Student: The target is a DUF3617 family protein from Duganella: MFIKRLMFASLIVSPMLVSAATVQCPAFIPASAIQLSDTQAGWVPYVASPLYLHAAAPMSGPPEMKGDLADFKESRSKKEWSYTYALEGTFPQGKWLQCTYGERNQVTLSRRLPDDTQECKFTYRKGAKAGQHDITTLCR

The starting binder is an antibody Fv, numbered sequentially along each chain: VH: EVTLKESGPALVKPTQTLTLTCTFSGFSLKFPYEGVGWIRQPPGKALEWLANIYSSKRKYYNPSLKNRLTISKDTSKNQVVLTMTNMDPVDTATYYCARIVFFFPDVWGQGTMVTVSS VL: DIQMTQSPSSLSASVGDRVTITCLASEDLEIFLAWYQQKPGKAPKLLIYALDDLESGVPSRFSGSGSGTDYTLTISSLQPEDFATYYCQQALTVPYTFGGGTKVEIK

Computed backbone of the complex, before any changes:
């Protein structure tokens, strides 16, 4: 009689699979991953620190197209704030996630999202370093 | 390298409309967390926040100014414009524009003094 | 509206002193608080944002702290260039109100 209710425990896994499919911005770019190319002879390059995640947003197209999106909903709570973007329809050059690093937006990392993505929500918390944010990305 | 500069009239008569322009460089209002705000300071008094405009269509106004304020932007010129109607001698102040990063003005213009008198 | 009550309104201190300025908010601001320095005839300068984050280029003698409704700007060792008026600001809800200011005079 109660076996049917124990079998419904497997339904909990489905929401976790949806969350696991969402791509997250890396929390930082390690200093060792930053290389200066074409340095002049006699000069020794050195990258002293990592770059920490500062912001995230969806884009229309790859980063060189500069397809910044202007329409989103903002919400604030005591410890968090969020931006929610509607991404309905077809984007001719794809829907992209852009992750921005450094207090002065020094570097971005970008990745293409599934073309059927309808919405992305970016929830921010204050990180450990000045200007650093912990950002949870939820796209559906 | 981020700079902002206020421009507009130094003297305005009561009831006239004030128009102030903020011209900025070193950023272009492309990130959703970037904005420009206006803050004023009457001589010898505290700062008073007026309005923010963001790279998005988001605009925020001080409610005490009862729709006297309009903020707009022209990103192709790197400009933000504040319009304030029905000026009164109590509105005499230094007016500042500033870059907003997320919530806070981080780089301020030098300010422009606006005197409202007959 | 969130009221920001700043104290003291003025203070005098010697070079090397630890100076503490208090901002009392009418509600819990969490991280939505900043501190500014303003010298006579100059624009305000951001010192501390997001409660306790030090703005780039600001000396480490400045620090921010607080919880609930009580917020503090501390100057650990006052320097001659720290003569200024200091303002807190909340950015939790519109209007984004400033405190009344604290004038710091070096004696």
């Amino acid at each position: 009689m109660f076996i049917k209710r124990l079998m419904f425990a497997s339904l909990i896994v489905s929401p976790m699979l949806v969350s696991a499919a969402t791509v997250q911005c890396p929390a930082f770019i390690p200093a060792s991953a930053i290389q200066l190319s074409d340095t002049q002879a006699g000069w020794v390059p050195y990258v002293a620190s990592p770059l920490y995640l500062h912001a995230a947003a969806p884009m229309s197209g790859p980063p060189e197209m500069k397809g910044d999106l202007a329409d989103f909903k903002e919400s604030r709570s005591k410890k968090e704030w969020s931006y929610t973007y509607a991404l309905e329809g077809t984007f001719p050059q794809g829907k992209w996630l852009q992750c921005t690093y450094g207090e002065r937006n020094q570097v971005t990392l970008s990745r293409r999202l599934p073309d059927d993505t309808q919405e992305c929500k970016f929830t921010y918390r204050k990180g450990a370093k000045a200007g650093q944010h912990d950002i949870t990305t939820l796209c559906r | 390298e981020v700079t902002l500069k206020e421009s507009g009239p130094a003297l305005v008569k009561p009831t006239q409309t004030l128009t102030l322009t903020c011209t900025f460089s070193g950023f272009s209002l492309k990130f959703p967390y970037e904005g420009v705000g206006w803050i004023r300071q009457p001589p010898g008094k505290a700062l008073e926040w007026l309005a923010n405009i963001y790279s998005s269509k988001r605009k925020y106004y001080n409610p005490s100014l009862k729709n006297r304020l309009t903020i707009s932007k022209d990103t192709s010129k790197n400009q933000v414009v504040l319009t304030m109607t029905n000026m009164d001698p109590v509105d005499t102040a230094t007016y500042y524009c500033a870059r907003i990063v997320f919530f806070f003005p981080d780089v301020w213009g030098q300010g422009t003094m606006v005197t409202v008198s007959s | 509206d969130i009221q920001m009550t700043q104290s003291p309104s003025s203070l005098s201190a010697s070079v090397g002193d630890r100076v503490t300025i208090t901002c009392l908010a009418s509600e819990d601001l969490e991280i939505f608080l900043a501190w500014y320095q303003q010298k006579p005839g100059k624009a305000p300068k951001l010192l501390i944002y997001a409660l306790d984050d030090l703005e780039s280029g600001v000396p480490s003698r400045f620090s921010g702290s607080g919880s609930g409704t009580d917020y503090t700007l501390t100057i650990s060792s006052l320097q001659p260039e720290d003569f200024a008026t200091y303002y807190c600001q909340q950015a939790l809800t519109v209007p984004y109100t400033f405190g009344g200011g604290t004038k710091v005079e070096i004696k």

How does it sit on the target?

Tutor: Heavy F102 and F103 in CDR-H3 rest on a largely aromatic patch that includes target H54, W81 and Y124. Heavy R58 forms a salt bridge with target E74, while light D52 and D53 pair with target K126. All structures and binding effects here are computed estimates, which experiments would have to confirm.

Student: Heavy K30 in CDR-H1 grazes target D68. What does K30I do?

Tutor: Predicted binding is about the same, so K30 stays. Isoleucine packs against D68, but a nonpolar group probably gains little beside a carboxylate.

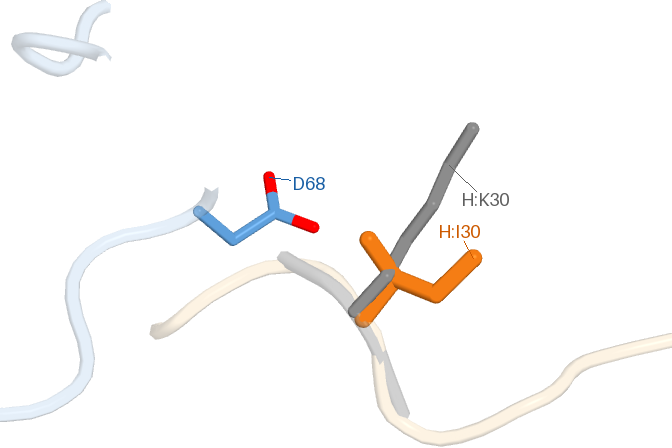
Heavy K30I beside target D68, with the old side chain gray, the new one orange and target residues blue. The close-ups each come from a single predicted structure, whose polar contacts are dashed; the text follows the consensus of the predictions, so the two can differ.

Student: Light D53 in CDR-L2 pairs with target K126 and lies against A130. What about D53N?

Tutor: The design is predicted to bind far more weakly and is dropped. It has no reliable pose, so its contacts are unknown. Asparagine is similar in size but neutral, suggesting that the charge facing K126 matters.

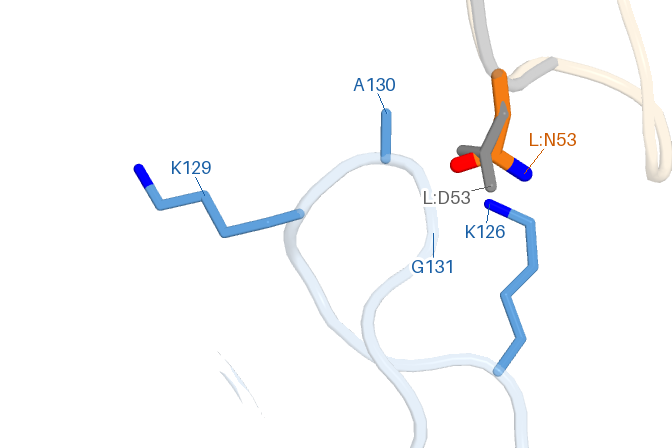
Light D53N, overlaid on the earlier pose, with target K126, K129, A130 and G131.

Student: Heavy K57 has no stable target contact, and light E30 leans on target K78. How do heavy K57G and light E30D fare together?

Tutor: The modelled interface improves, making this the best design so far. Light D30 contacts target K78 and K79 and hydrogen-bonds to the K79 backbone. Heavy R58 loses its salt bridge but bonds to the target F72 backbone, and the light A50 backbone bonds to target K126. The shorter aspartate may fit the lysine loop better, though either mutation could be responsible.

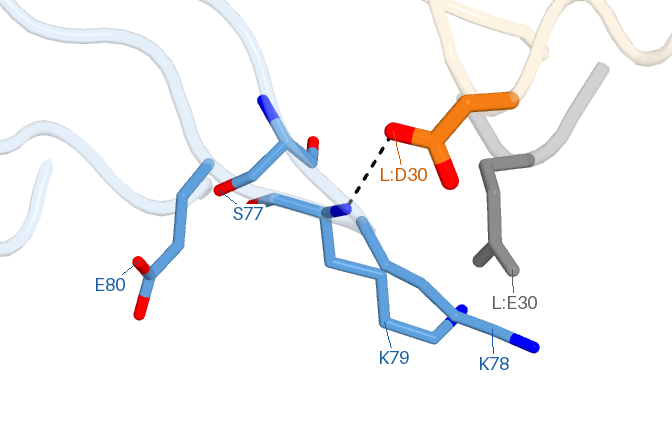
Light E30D beside target S77, K78, K79 and E80.

Student: In that design, heavy P32 in CDR-H1 only brushes target A57 and Y85. What happens with P32F?

Tutor: It is predicted to bind more tightly, and the mutation is carried forward. Phenylalanine settles against target A57 and Y83, probably covering nonpolar surface that proline cannot reach.

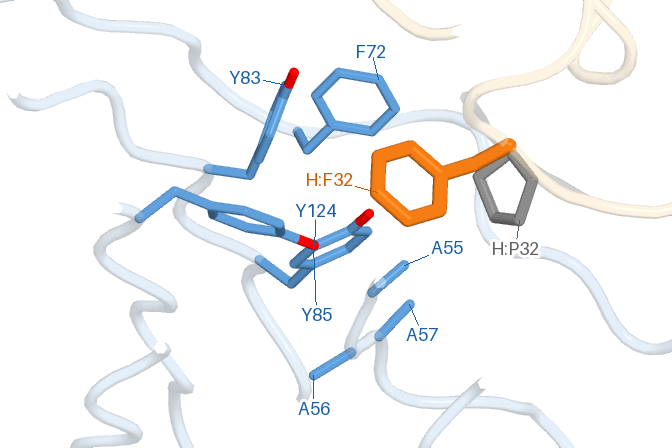
Heavy P32F among target residues including A57, F72, Y83 and Y85.

Student: Heavy F103 lies against target R76 and W81. Suppose we make F103L?

Tutor: The modelled interface deteriorates, so F103 stays. Leucine keeps the R76 contact but loses W81, which suggests that a broad, flat ring is needed to span both.

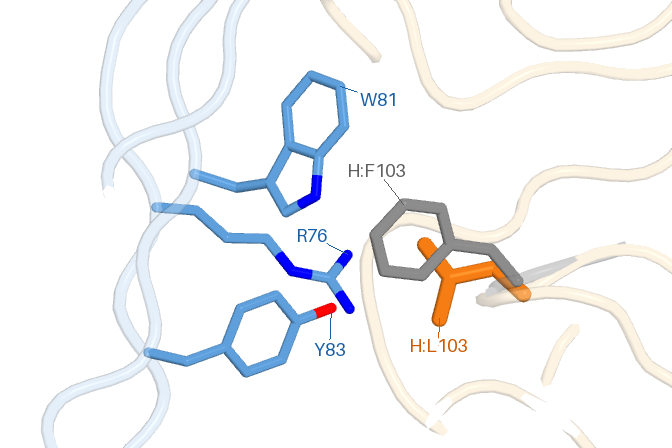
Heavy F103L with target R76, W81 and Y83.

Student: Its neighbor, heavy F102, touches target H54, Y83, Y124 and H133. What does F102E do?

Tutor: This design is predicted to bind much more weakly and is discarded. One hydrogen bond to H54 replaces all that packing, and heavy F31 loses contact with target T100. Burying a charge among these rings is probably costly.

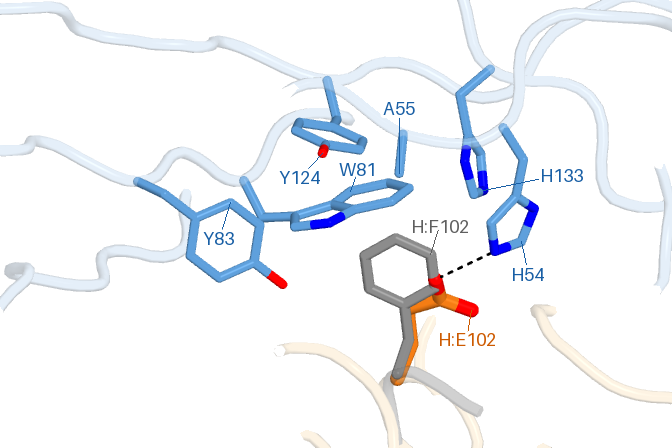
Heavy F102E among target residues including H54, Y83, Y124 and H133.

Student: Heavy F32 rests on target A57 and Y83, while light L54 skims target A130. What about heavy F32L with light L54H?

Tutor: The modelled interface deteriorates sharply, and neither is kept. Heavy L32 holds Y83 but loses A57, while light H54 still only skims A130. The light L92 backbone loses a hydrogen bond to target R76, though heavy F102 gains packing on target W81, as does light D30 on target K79. Losing the ring is a plausible cause, but the two mutations cannot be separated.

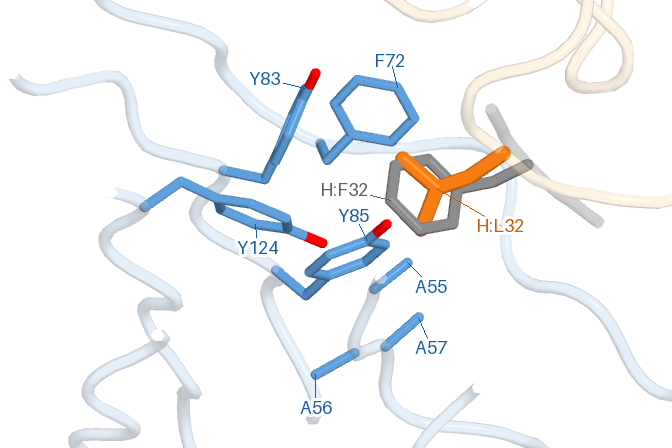
Heavy F32L among target residues including A57, F72, Y83 and Y85.

Student: Heavy Y33 contacts target H54, A55 and T100, and heavy D106 has no lasting target contact. How do Y33F and D106T do?

Tutor: Together they give a design predicted to bind more tightly, which becomes the best design so far. Heavy F33 keeps those contacts and adds target N105. Heavy F31 reaches target Q98, heavy S55 bonds to target D68, and heavy R58 regains its salt bridge, although light L92 loses its backbone bond to target R76. Removing the hydroxyl may let CDR-H1 sit closer, but D106T could also contribute indirectly.

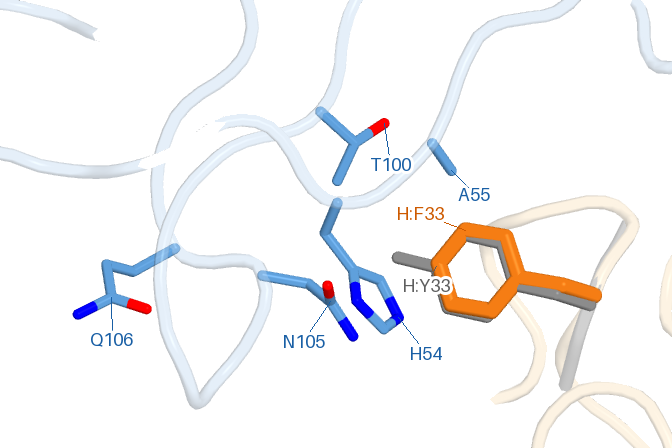
Heavy Y33F with target H54, A55, T100, N105 and Q106.

Student: Heavy F31 now covers target Q98, T100, N105 and T108. Light D30 touches target K78 and K79, bonding to the latter's backbone. What if heavy F31Y is combined with light D30E?

Tutor: The pair is predicted to bind more weakly and is set aside. Heavy Y31 bonds to the N105 backbone but loses Q98. Light E30 bonds to both lysine backbones but stops packing against K79. Heavy F32 gains target F72, while heavy R58 loses a bond to the target A70 backbone and light L92 loses packing on target R76. The added hydrogen bonds may not repay a poorer fit.

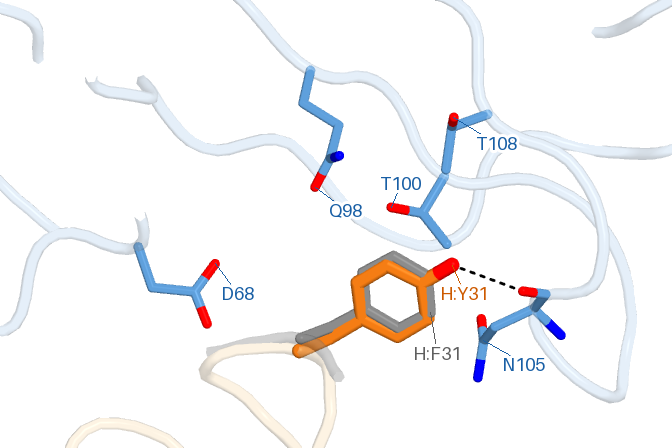
Heavy F31Y, from the design with light D30E, near target Q98, T100, N105 and T108.

Student: And heavy F31Y alone, starting from those same contacts?

Tutor: Predicted binding hardly changes, so F31 stays. Tyrosine retains the packing and adds the bond to the target N105 backbone, without evident benefit. That points to light D30E, alone or in combination, as the likely source of the previous loss.

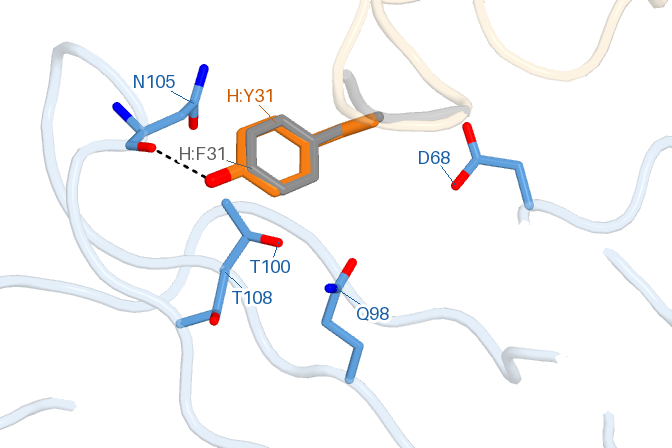
Heavy F31Y alone, near target Q98, T100, N105 and T108.

Student: Heavy S55 in CDR-H2 hydrogen-bonds to target D68. What comes of S55G?

Tutor: The modelled interface holds level, and serine is retained. Glycine scarcely reaches D68, and heavy F31 loses target Q98. The serine's bond may be worth little because water can replace it.

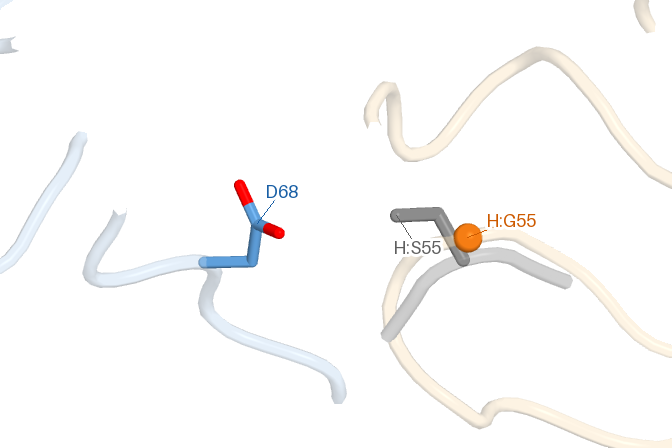
Heavy S55G beside target D68.

Student: Light D30 sits against target K78 and K79, and the light A91 backbone bonds to target R76. How about D30T with A91V?

Tutor: The design is predicted to bind about as tightly, and neither mutation is adopted. Threonine touches only K78, while valine preserves the backbone bond, which needs no particular side chain. Light position 30 apparently can do without a charge, so being short may matter more.

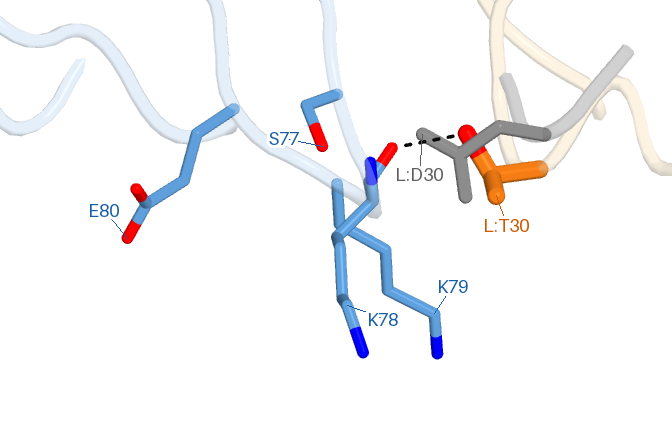
Light D30T beside target S77, K78, K79 and E80.

Student: Take heavy F31 again, on target Q98, T100, N105 and T108, plus light E55, which has no consistent target contact. What do heavy F31Y and light E55Q give?

Tutor: There is no clear shift in predicted binding, so the best design so far stands. Tyrosine again keeps the packing and bonds to the N105 backbone. Light Q55 finds no target partner either, which probably explains why the charge is dispensable.

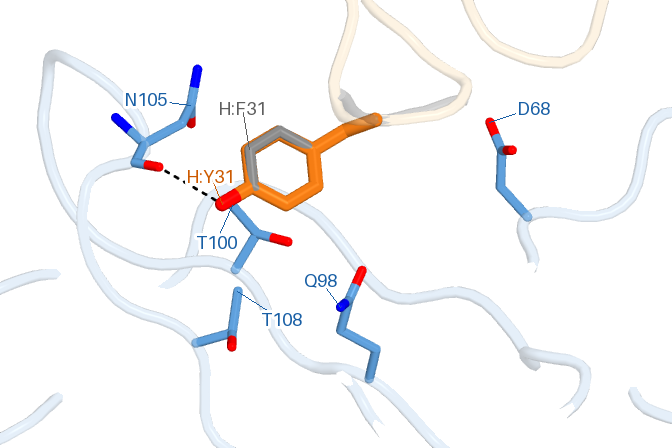
Heavy F31Y, from the design with light E55Q, near target Q98, T100, N105 and T108.

Student: Light Y49, in the framework, hydrogen-bonds to the target G131 backbone. What does Y49F do?

Tutor: The modelled interface is about as good, and Y49 remains. Phenylalanine lies against target A130 and G131, while light L92 loses contact with target R76. The new packing may offset the missing bond.

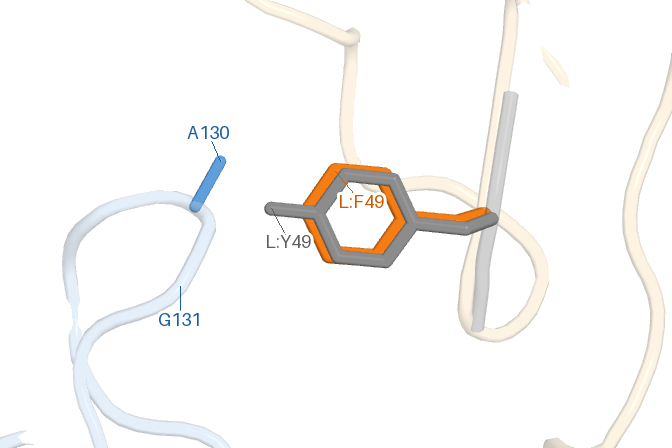
Light Y49F beside target A130 and G131.

Student: Light Y96 in CDR-L3 hydrogen-bonds to target R76. What about Y96W?

Tutor: Expected binding is essentially unchanged, so tyrosine stays. Tryptophan makes no stable target contact, suggesting that the bond contributes little.

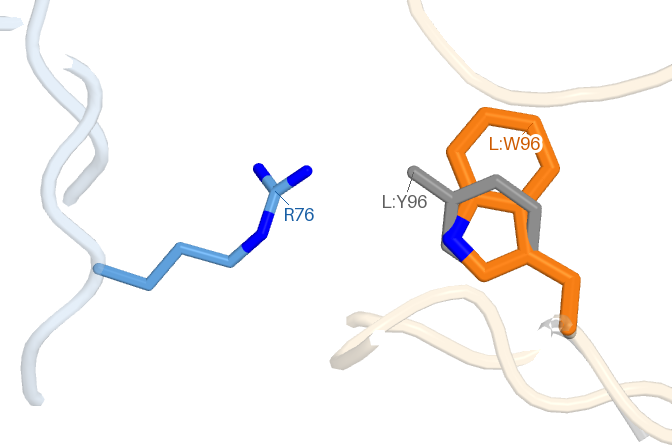
Light Y96W near target R76.

Student: And if light Y96D replaces that same partner of target R76?

Tutor: It too is predicted to bind about as tightly and is not kept. Despite its opposite charge, aspartate forms no lasting contact with R76, perhaps because it is too short.

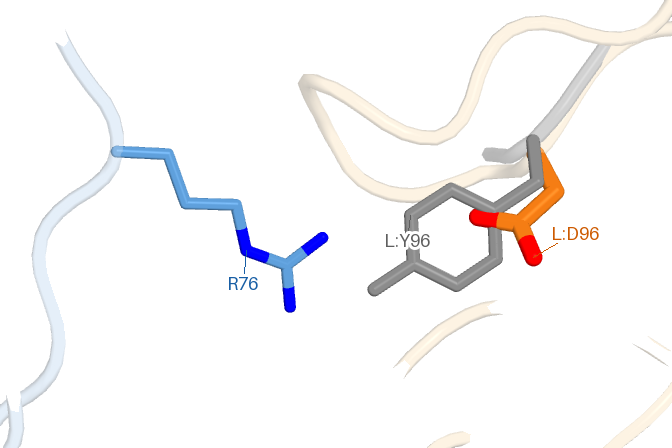
Light Y96D near target R76.

Student: Which design is best overall?

Tutor: The one carrying heavy P32F, Y33F, K57G and D106T with light E30D. It is predicted to bind far more tightly than the start, and its interface is modelled with confidence. Its sequence is: VH: EVTLKESGPALVKPTQTLTLTCTFSGFSLKFFFEGVGWIRQPPGKALEWLANIYSSGRKYYNPSLKNRLTISKDTSKNQVVLTMTNMDPVDTATYYCARIVFFFPTVWGQGTMVTVSS VL: DIQMTQSPSSLSASVGDRVTITCLASEDLDIFLAWYQQKPGKAPKLLIYALDDLESGVPSRFSGSGSGTDYTLTISSLQPEDFATYYCQQALTVPYTFGGGTKVEIK

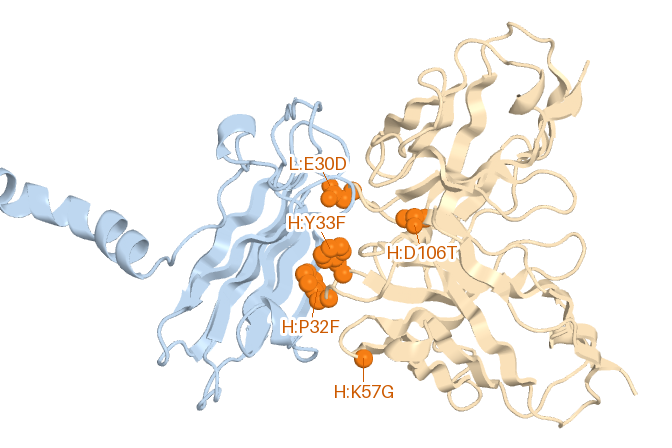
The whole final complex, with the target pale blue, the binder pale orange and side chains that differ from the start as orange spheres.

Student: So what does this target want from a binder?

Tutor: The predictions favor aromatic rings across its strands: heavy F32 on target A57 and Y83, heavy F102 among target H54, Y83, Y124 and H133, and heavy F103 spanning target R76 and W81. Heavy F31 and F33 extend that cover to target T100 and N105, with tyrosine equally acceptable at heavy 31.

Around the rings, they favor complementary charges, especially light D53 facing target K126. Light D52 on that lysine and heavy R58 on target E74 fit the pattern, though neither is mutated here. A short side chain seems preferable at light 30, while the hydrogen bonds from heavy S55, light Y49 and light Y96 each appear dispensable.

They argue against putting an acid at heavy 102, neutralizing light D53 or shrinking heavy F103 to leucine. On the less certain evidence of paired mutations, they also disfavor leucine at heavy 32 and glutamate at light 30.